# Reviewing a minibinder for a Pseudonocardia SnoaL-like protein

The binder covers a face of the SnoaL-like protein from Pseudonocardia where leucine, isoleucine, valine and aromatic side chains project from β-strands, bordered by charged residues, loops and short stretches of helix. All structures here are computed, and each verdict reflects a prediction about the interface, not a measured affinity.

Target sequence: MTTLREHPNAVLVRERFAALNAGDVAPFYDAVREDFHNVNDIGAGPWHENHGRDAFFGFFADFAGLFDDEPFGQEVLDVLGWDDRVLTIVRETGVAQGQRFDNRALYVLGVDPDGRYTSLYTTDMDQETIRRFWAGVALPASAPAWDGAAVV

Starting binder, 90 residues: PDELIEELFEFLMSQLDTALEFVEESGSDDSDDIREELEELKRELEEIEEEAEDGDPDDDEIADALLVVIMRIPRFRRRHRIPRRRYRRR

Here is the predicted structure of the unmutated complex.
């Protein structure tokens, strides 16, 4: 009987994060379906929803690019796998415009029968640090309109 | 991992409490049904926490049950238009 941590889908995600942290995004990128659907709670600020693989990685590049004082980093704390899902718990760190981001995020990946990623939902355990971060950071022009700004 | 799992319980309870607060303030015609669903999710989470504290379930069994709750909350929010906490104050 394979434990959730030893599940092949969990092993692959752990390996792909190791590659990403070593500067190689290709293992993750190639595993993500072109019709990928990403939904984020509050950790990604204005990037609440991204449709498609290229939109998702475009968002990731723009988000990570905010971190000019200390690069955005992802430390895997745990990875649990099922046939159709992977839960990854990640410590996200970085500094942008003097504002510290330090959050434990929950990444839920959907996995199809061929082992490719269909979806990513993220939510965040350390919400106060996220709220403080986004209150202090100037958004780039490329960022989506944020909910509060659009109401006026 | 045990400390992380405990913190995950606290996080999920906070998310459910925030959703309940929103539903109570909204006053919609559906609010009683929505409240009952949220309270059932909350009871499920409390049961998982009690099993984790009182018994010897495998951490993997606890994680499997928690994943179910983790995925139900955002689906529930979208279905009933409950905002993510960040925006309830504007």
């Amino acid at each position: 009987m394979t434990t959730l941590r030893e599940h092949p889908n969990a092993v692959l995600v752990r390996e792909r994060f190791a590659a990403l942290n070593a500067g190689d995004v290709a293992p993750f990128y190639d595993a993500v379906r072109e019709d990928f659907h990403n939904v984020n709670d509050i950790g990604a600020g204005p990037w609440h929803e991204n449709h498609g693989r290229d939109a998702f990685f475009g968002f990731f590049a723009d988000f990570a690019g905010l971190f000019d004082d200390e690069p955005f980093g992802q430390e895997v704390l745990d990875v649990l796998g099922w046939d159709d899902r992977v839960l990854t718990i990640v410590r996200e760190t970085g500094v942008a415009q003097g504002q510290r981001f330090d959050n434990r995020a929950l990444y839920v990946l959907g996995v199809d029968p061929d082992g490719r990623y269909t979806s990513l939902y993220t939510t965040d355990m350390d919400q106060e640090t996220i709220r403080r971060f986004w209150a202090g950071v100037a958004l780039p022009a490329s960022a989506p309109a944020w909910d509060g700004a659009a109401v006026v | 991992p045990d400390e992380l799992i405990e913190e995950l319980f606290e996080f999920l309870m906070s998310q459910l409490d925030t959703a309940l607060e929103f539903v109570e303030e909204s006053g919609s015609d559906d609010s009683d049904d929505i409240r009952e669903e949220l309270e059932e999710l909350k009871r499920e989470l409390e049961e998982i926490e009690e099993e984790a504290e009182d018994g010897d379930p495998d951490d993997d069994e606890i994680a499997d049950a928690l994943l179910v709750v983790i995925m139900r909350i955002p689906r529930f929010r979208r279905r009933h238009r409950i905002p993510r906490r960040r925006y309830r104050r504007r």

In the starting model, binder helix 1 sets L4, L8 and F11 against a patch that includes target I89, L106 and M125. Helix 3 runs past target W82, V108 and Y121, and the loop after it reaches target D41 and Q127. Each round mutates the incumbent, the best design so far, and is judged against it.

## Round 1: Y87W

Y87W, in the binder's C-terminal loop, is computed to be favorable and is carried forward. Neither tyrosine nor tryptophan touches the target consistently, so direct contacts do not explain the gain. The binder settles differently, bringing its I70 onto target L106, while its D60 loses a salt bridge with target R5.

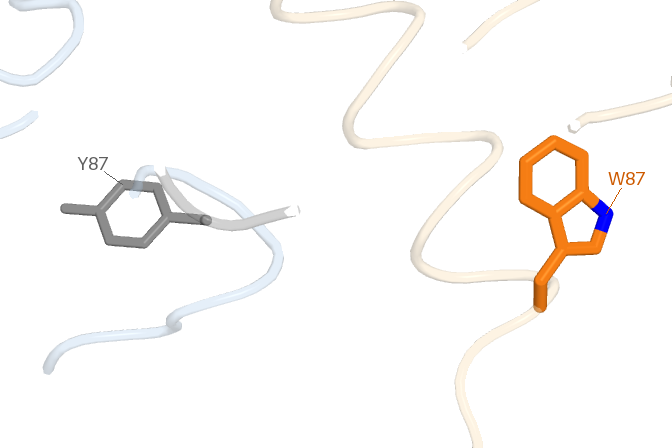
Y87W, with the old binder overlaid on the new pose, the old side chain gray and the new one orange; target residues, blue in close-ups, are too distant to appear here. Only one of the repeated predictions is pictured each time, with dashes for its possible hydrogen bonds; some don't hold up in repeat predictions, and the text doesn't count them.

## Round 2: L67F/P74D

The helix 3 pair L67F/P74D is computed to be strongly unfavorable. F67 keeps the leucine's contacts with target W82, R85 and V108 and adds L87, but D74 only grazes target Y121, where proline rested. The binder moves, and its I70 leaves target L87 and L106. Either the bulky ring or the new charge could be responsible.

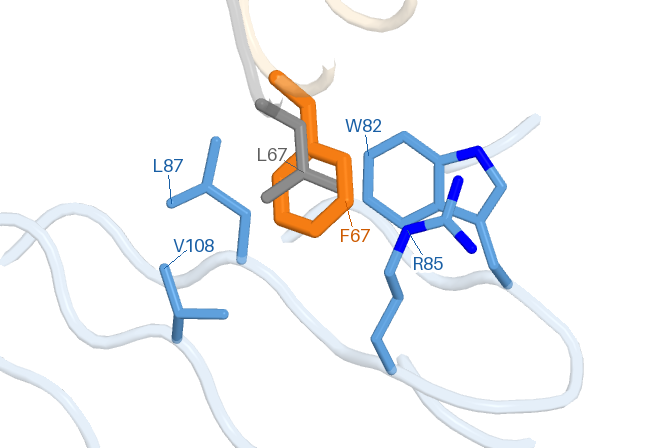
L67F beside target W82, R85, L87 and V108.

## Round 3: F11W

In helix 1, F11W is computed to be unfavorable. Tryptophan retains target L106, D124 and M125, exchanges Q127 for T123, and hydrogen-bonds to the M125 backbone. The contacts give no clear reason for the loss, though the site may fit phenylalanine's smaller ring better.

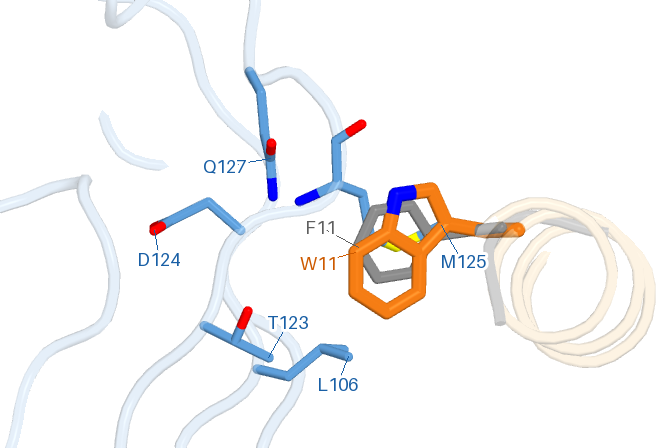
F11W among target L106, T123, D124, M125 and Q127.

## Round 4: P74S/R88L

P74S/R88L is computed to be roughly neutral, so the incumbent stays. Serine keeps the helix 3 contact with target Y121. In the loop, L88 leans on target R131, whereas arginine only brushed D147 and G148. As the binder repositions, its D60 regains target R5, but its L8 leaves target M125 and its I70 leaves target L87 and L106. These changes may cancel.

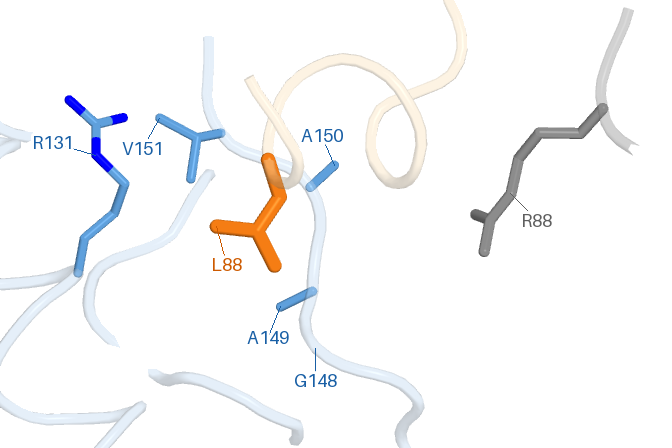
R88L near target R131 and G148 through V151, with the old binder overlaid on the new pose.

## Round 5: D60F

Calculation rates D60F, in helix 3, as unfavorable. Both side chains lie against target L4, so the ring finds no new partner, and helix 1 loses contacts with target L77 and M125. This edge of the site, near the target's N terminus, may suit a small polar residue better.

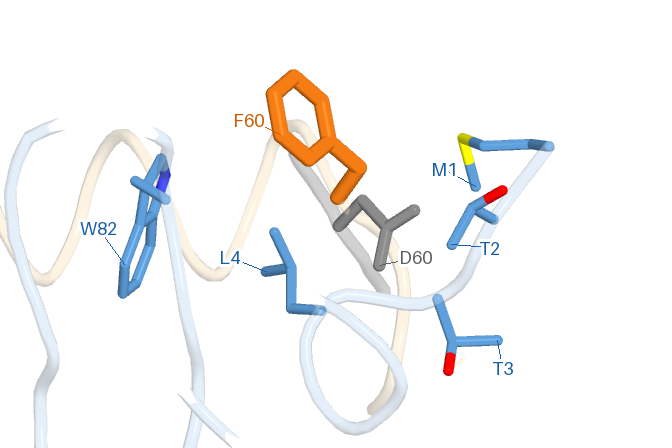
D60F beside target M1 through L4 and W82.

## Round 6: L4I/R85I

Together, L4I/R85I are computed to be favorable, and both enter the incumbent. In helix 1, I4 keeps target I89 but gives up L77. In the loop, where arginine merely skimmed target A150, I85 rests against target I42 and R131. The binder readjusts, adding contacts from its F11 to target T123 and its R84 to target D41 and H48. Replacing a positive charge with hydrocarbon near target R131 plausibly helps, but neither mutation is tested alone.

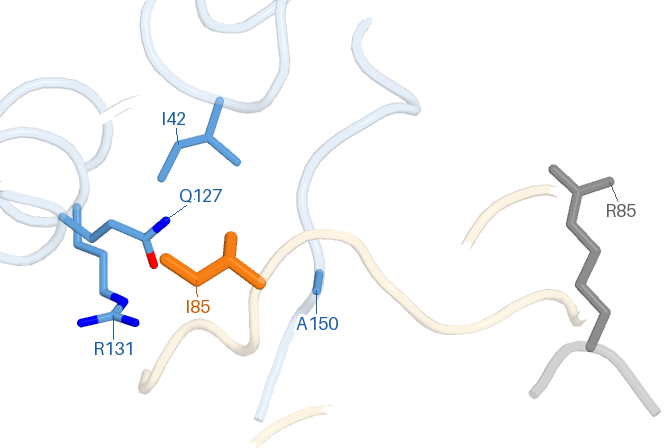
R85I near target I42, Q127, R131 and A150, with the old binder overlaid on the new pose.

## Round 7: F11L/R77Y

F11L/R77Y is computed to be unfavorable by a wide margin. The smaller L11 retains target D124 and M125 but no longer reaches L106 or T123. In helix 3, Y77 forfeits arginine's salt bridge with target D41 and finds no lasting partner. Both losses could matter, and gains elsewhere, including a hydrogen bond from binder Q15 to target T123, do not compensate.

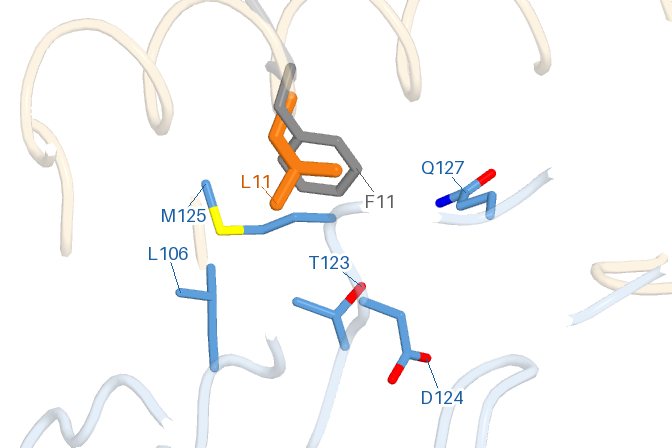
F11L among target L106, T123, D124, M125 and Q127.

## Round 8: D64S/I70Y

With D64S/I70Y, both in helix 3, the computed result is strongly unfavorable. In the incumbent, D64 hydrogen-bonds to target W82 and I70 lies against target L106. The mutant cannot be placed on the target reliably, so its contacts are unknown. Serine might be too short, or tyrosine too large.

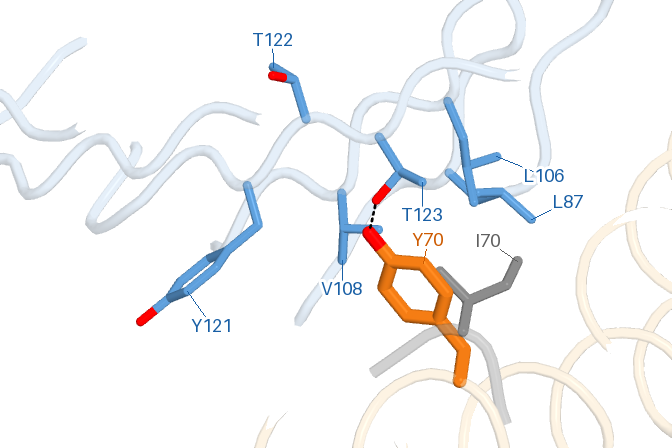
I70Y with target L87, L106, V108 and Y121 through T123.

## Round 9: F11W/R84Y

The combination F11W/R84Y is computed to be unfavorable. W11 again hydrogen-bonds to the target M125 backbone, this time losing T123. In the loop, Y84 still touches target D41 but lacks arginine's hydrogen bond to that residue's backbone and its contact with H48. Since F11W already fares poorly alone, the tyrosine's share is unclear.

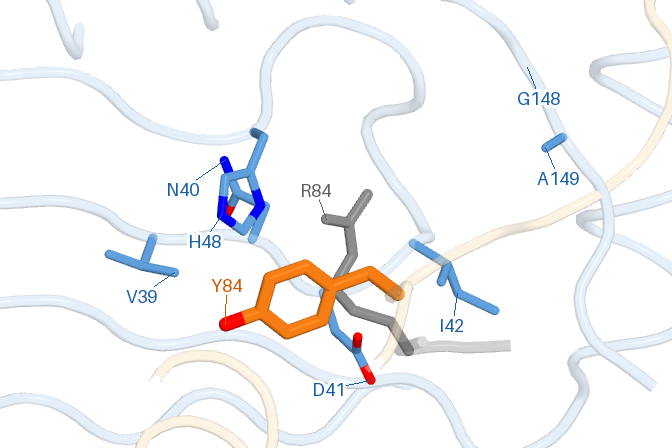
R84Y near target D41, I42 and H48.

## Round 10: I4L/R77F

I4L/R77F comes out of the calculation as highly unfavorable. The restored leucine reaches target L77 again alongside I89, while F77 gives up the salt bridge with target D41 and makes no stable contact. Binder R84 now pairs with that aspartate's charge but loses its backbone and target H48. Removing arginine 77 is the likelier cause, though the reversion may contribute.

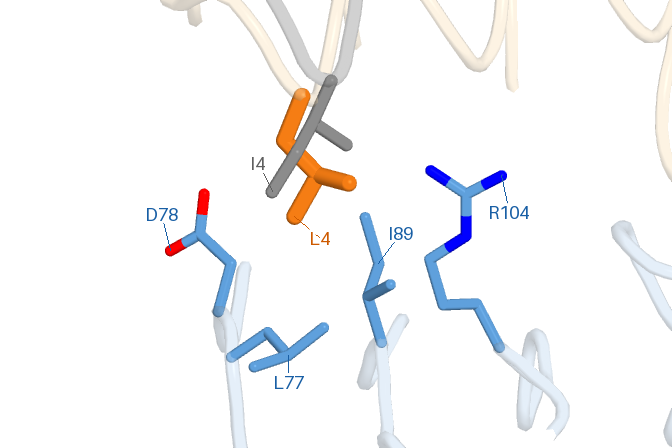
I4L near target L77, D78, I89 and R104.

## Round 11: I4V/E7K

In helix 1, I4V/E7K is computed to be unfavorable. Valine preserves isoleucine's contact with target I89. Lysine, however, replaces the glutamate's salt bridge to target R104 with a nearby positive charge, making repulsion the more obvious explanation.

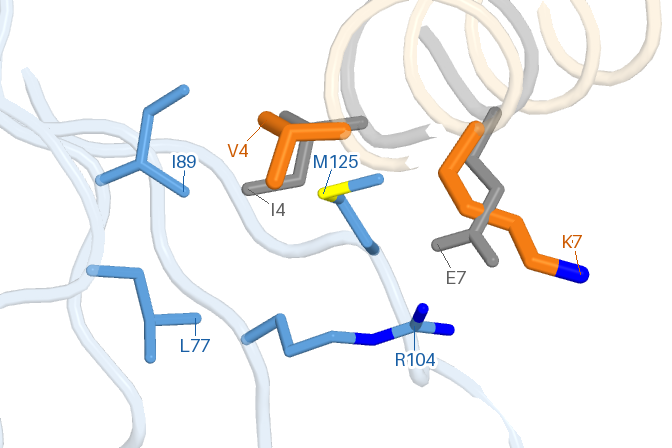
I4V/E7K beside target L77, I89, R104 and M125.

## Round 12: I85L/R89F

The loop mutations I85L/R89F are also computed to be unfavorable. L85 keeps target I42 but loses R131, and binder position 89 has no persistent partner as either arginine or phenylalanine. Binder I70 also leaves target L106. Isoleucine's branching may fit position 85 better, although R89F confounds the comparison.

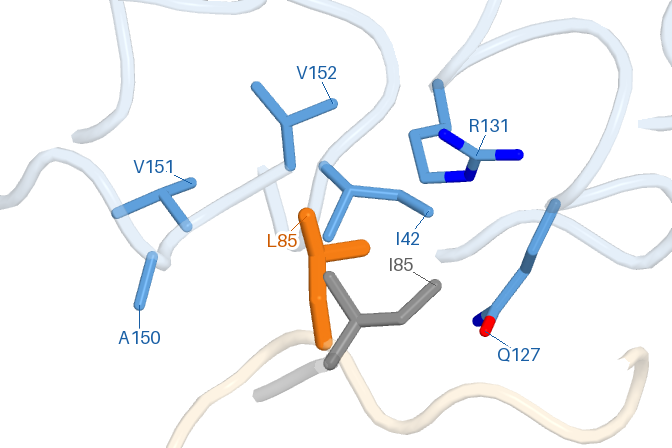
I85L near target I42, Q127, R131 and A150 through V152.

## Round 13: E7R/R77F

For E7R/R77F, the computed effect is severely unfavorable. R7 touches target M125 but puts a positive charge beside R104, where glutamate formed a salt bridge. F77 again abandons target D41, and binder R84 again pairs with it without rescuing the design. Disrupted charge pairing on both helices probably underlies the drop.

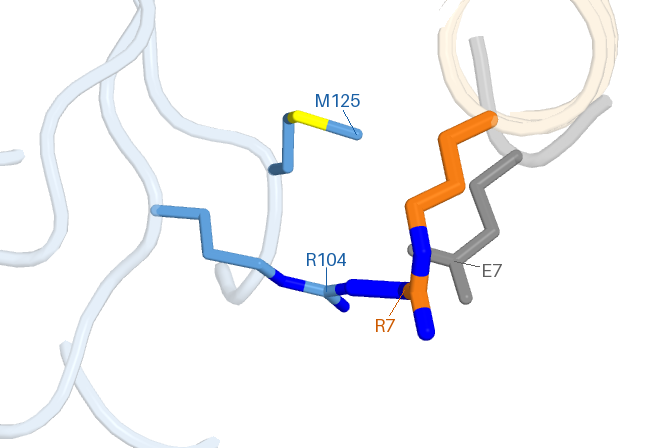
E7R beside target R104 and M125.

## Round 14: R84N

On its own, R84N is computed to be unfavorable. Asparagine touches target I42 but gives up arginine's contacts with D41 and H48, including the backbone hydrogen bond. A short polar side chain may be poor compensation beside the nonpolar target I42.

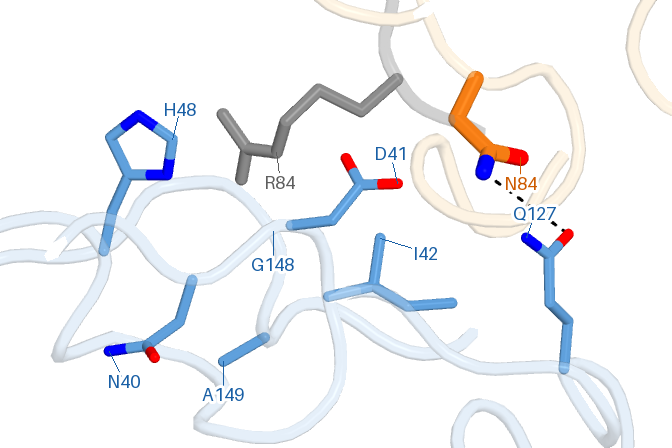
R84N near target D41, I42 and H48.

## Round 15: A63L/R84V

A63L/R84V is computed to be favorable and becomes the incumbent. In helix 3, alanine hardly reached target L4, L80 and W82, whereas L63 sits against T2, L4 and L80. V84 loses the backbone hydrogen bond and target H48, but touches both D41 and I42. The gain comes despite helix 3 losing contacts with target L106, V108 and Y121. Added nonpolar packing is a plausible reason, but leucine could be outweighing a cost from valine.

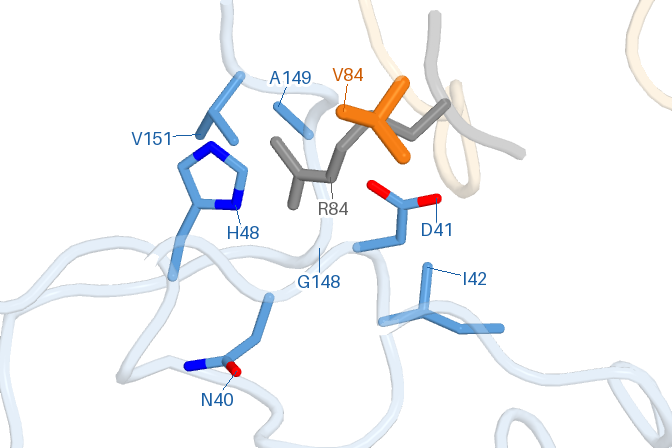
R84V near target D41, I42 and H48.

## What the predictions favor on this target

The best design carries L4I/A63L/R84V/R85I/Y87W. It is computed to be far more favorable than the start, with a confidently modelled interface.

Final binder: PDEIIEELFEFLMSQLDTALEFVEESGSDDSDDIREELEELKRELEEIEEEAEDGDPDDDEILDALLVVIMRIPRFRRRHRIPVIRWRRR

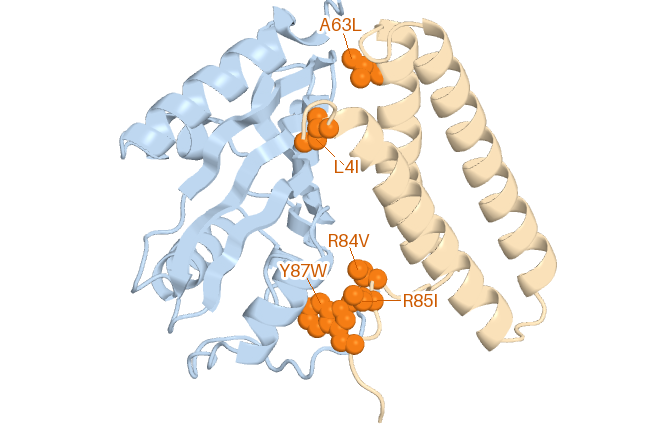
The final complex, with the target pale blue, the binder pale orange and side chains that differ from the start as orange spheres.

The predictions favor nonpolar side chains along the target's strands. Binder I4 meets target I89 and M125, while binder L8 and F11 share target L106. Position 11 prefers phenylalanine to tryptophan, and the design with leucine there also fares badly. On helix 3, L63 covers target L4 and L80, L67 meets target W82, and M71 meets target V108.

In the binder's loop, the favored design gathers V84, I85 and W87 around target I42. W87, initially without a partner, also reaches target R131 and W146 in the final model, and the backbones of binder residues 85 and 87 hydrogen-bond to those of target A150 and G148, respectively. Of the retained mutations, only Y87W is tested alone.

Around this packing, the models favor an acid at binder position 7 facing target R104, arginine at 77 facing target D41, and aspartates at 60 and 64 hydrogen-bonding to the target's N-terminal loop and W82, respectively. They argue against phenylalanine at 60 and asparagine at 84 directly. From paired mutations only, they also discourage a positive charge at 7, aromatics at 77, and the combinations L67F/P74D and D64S/I70Y.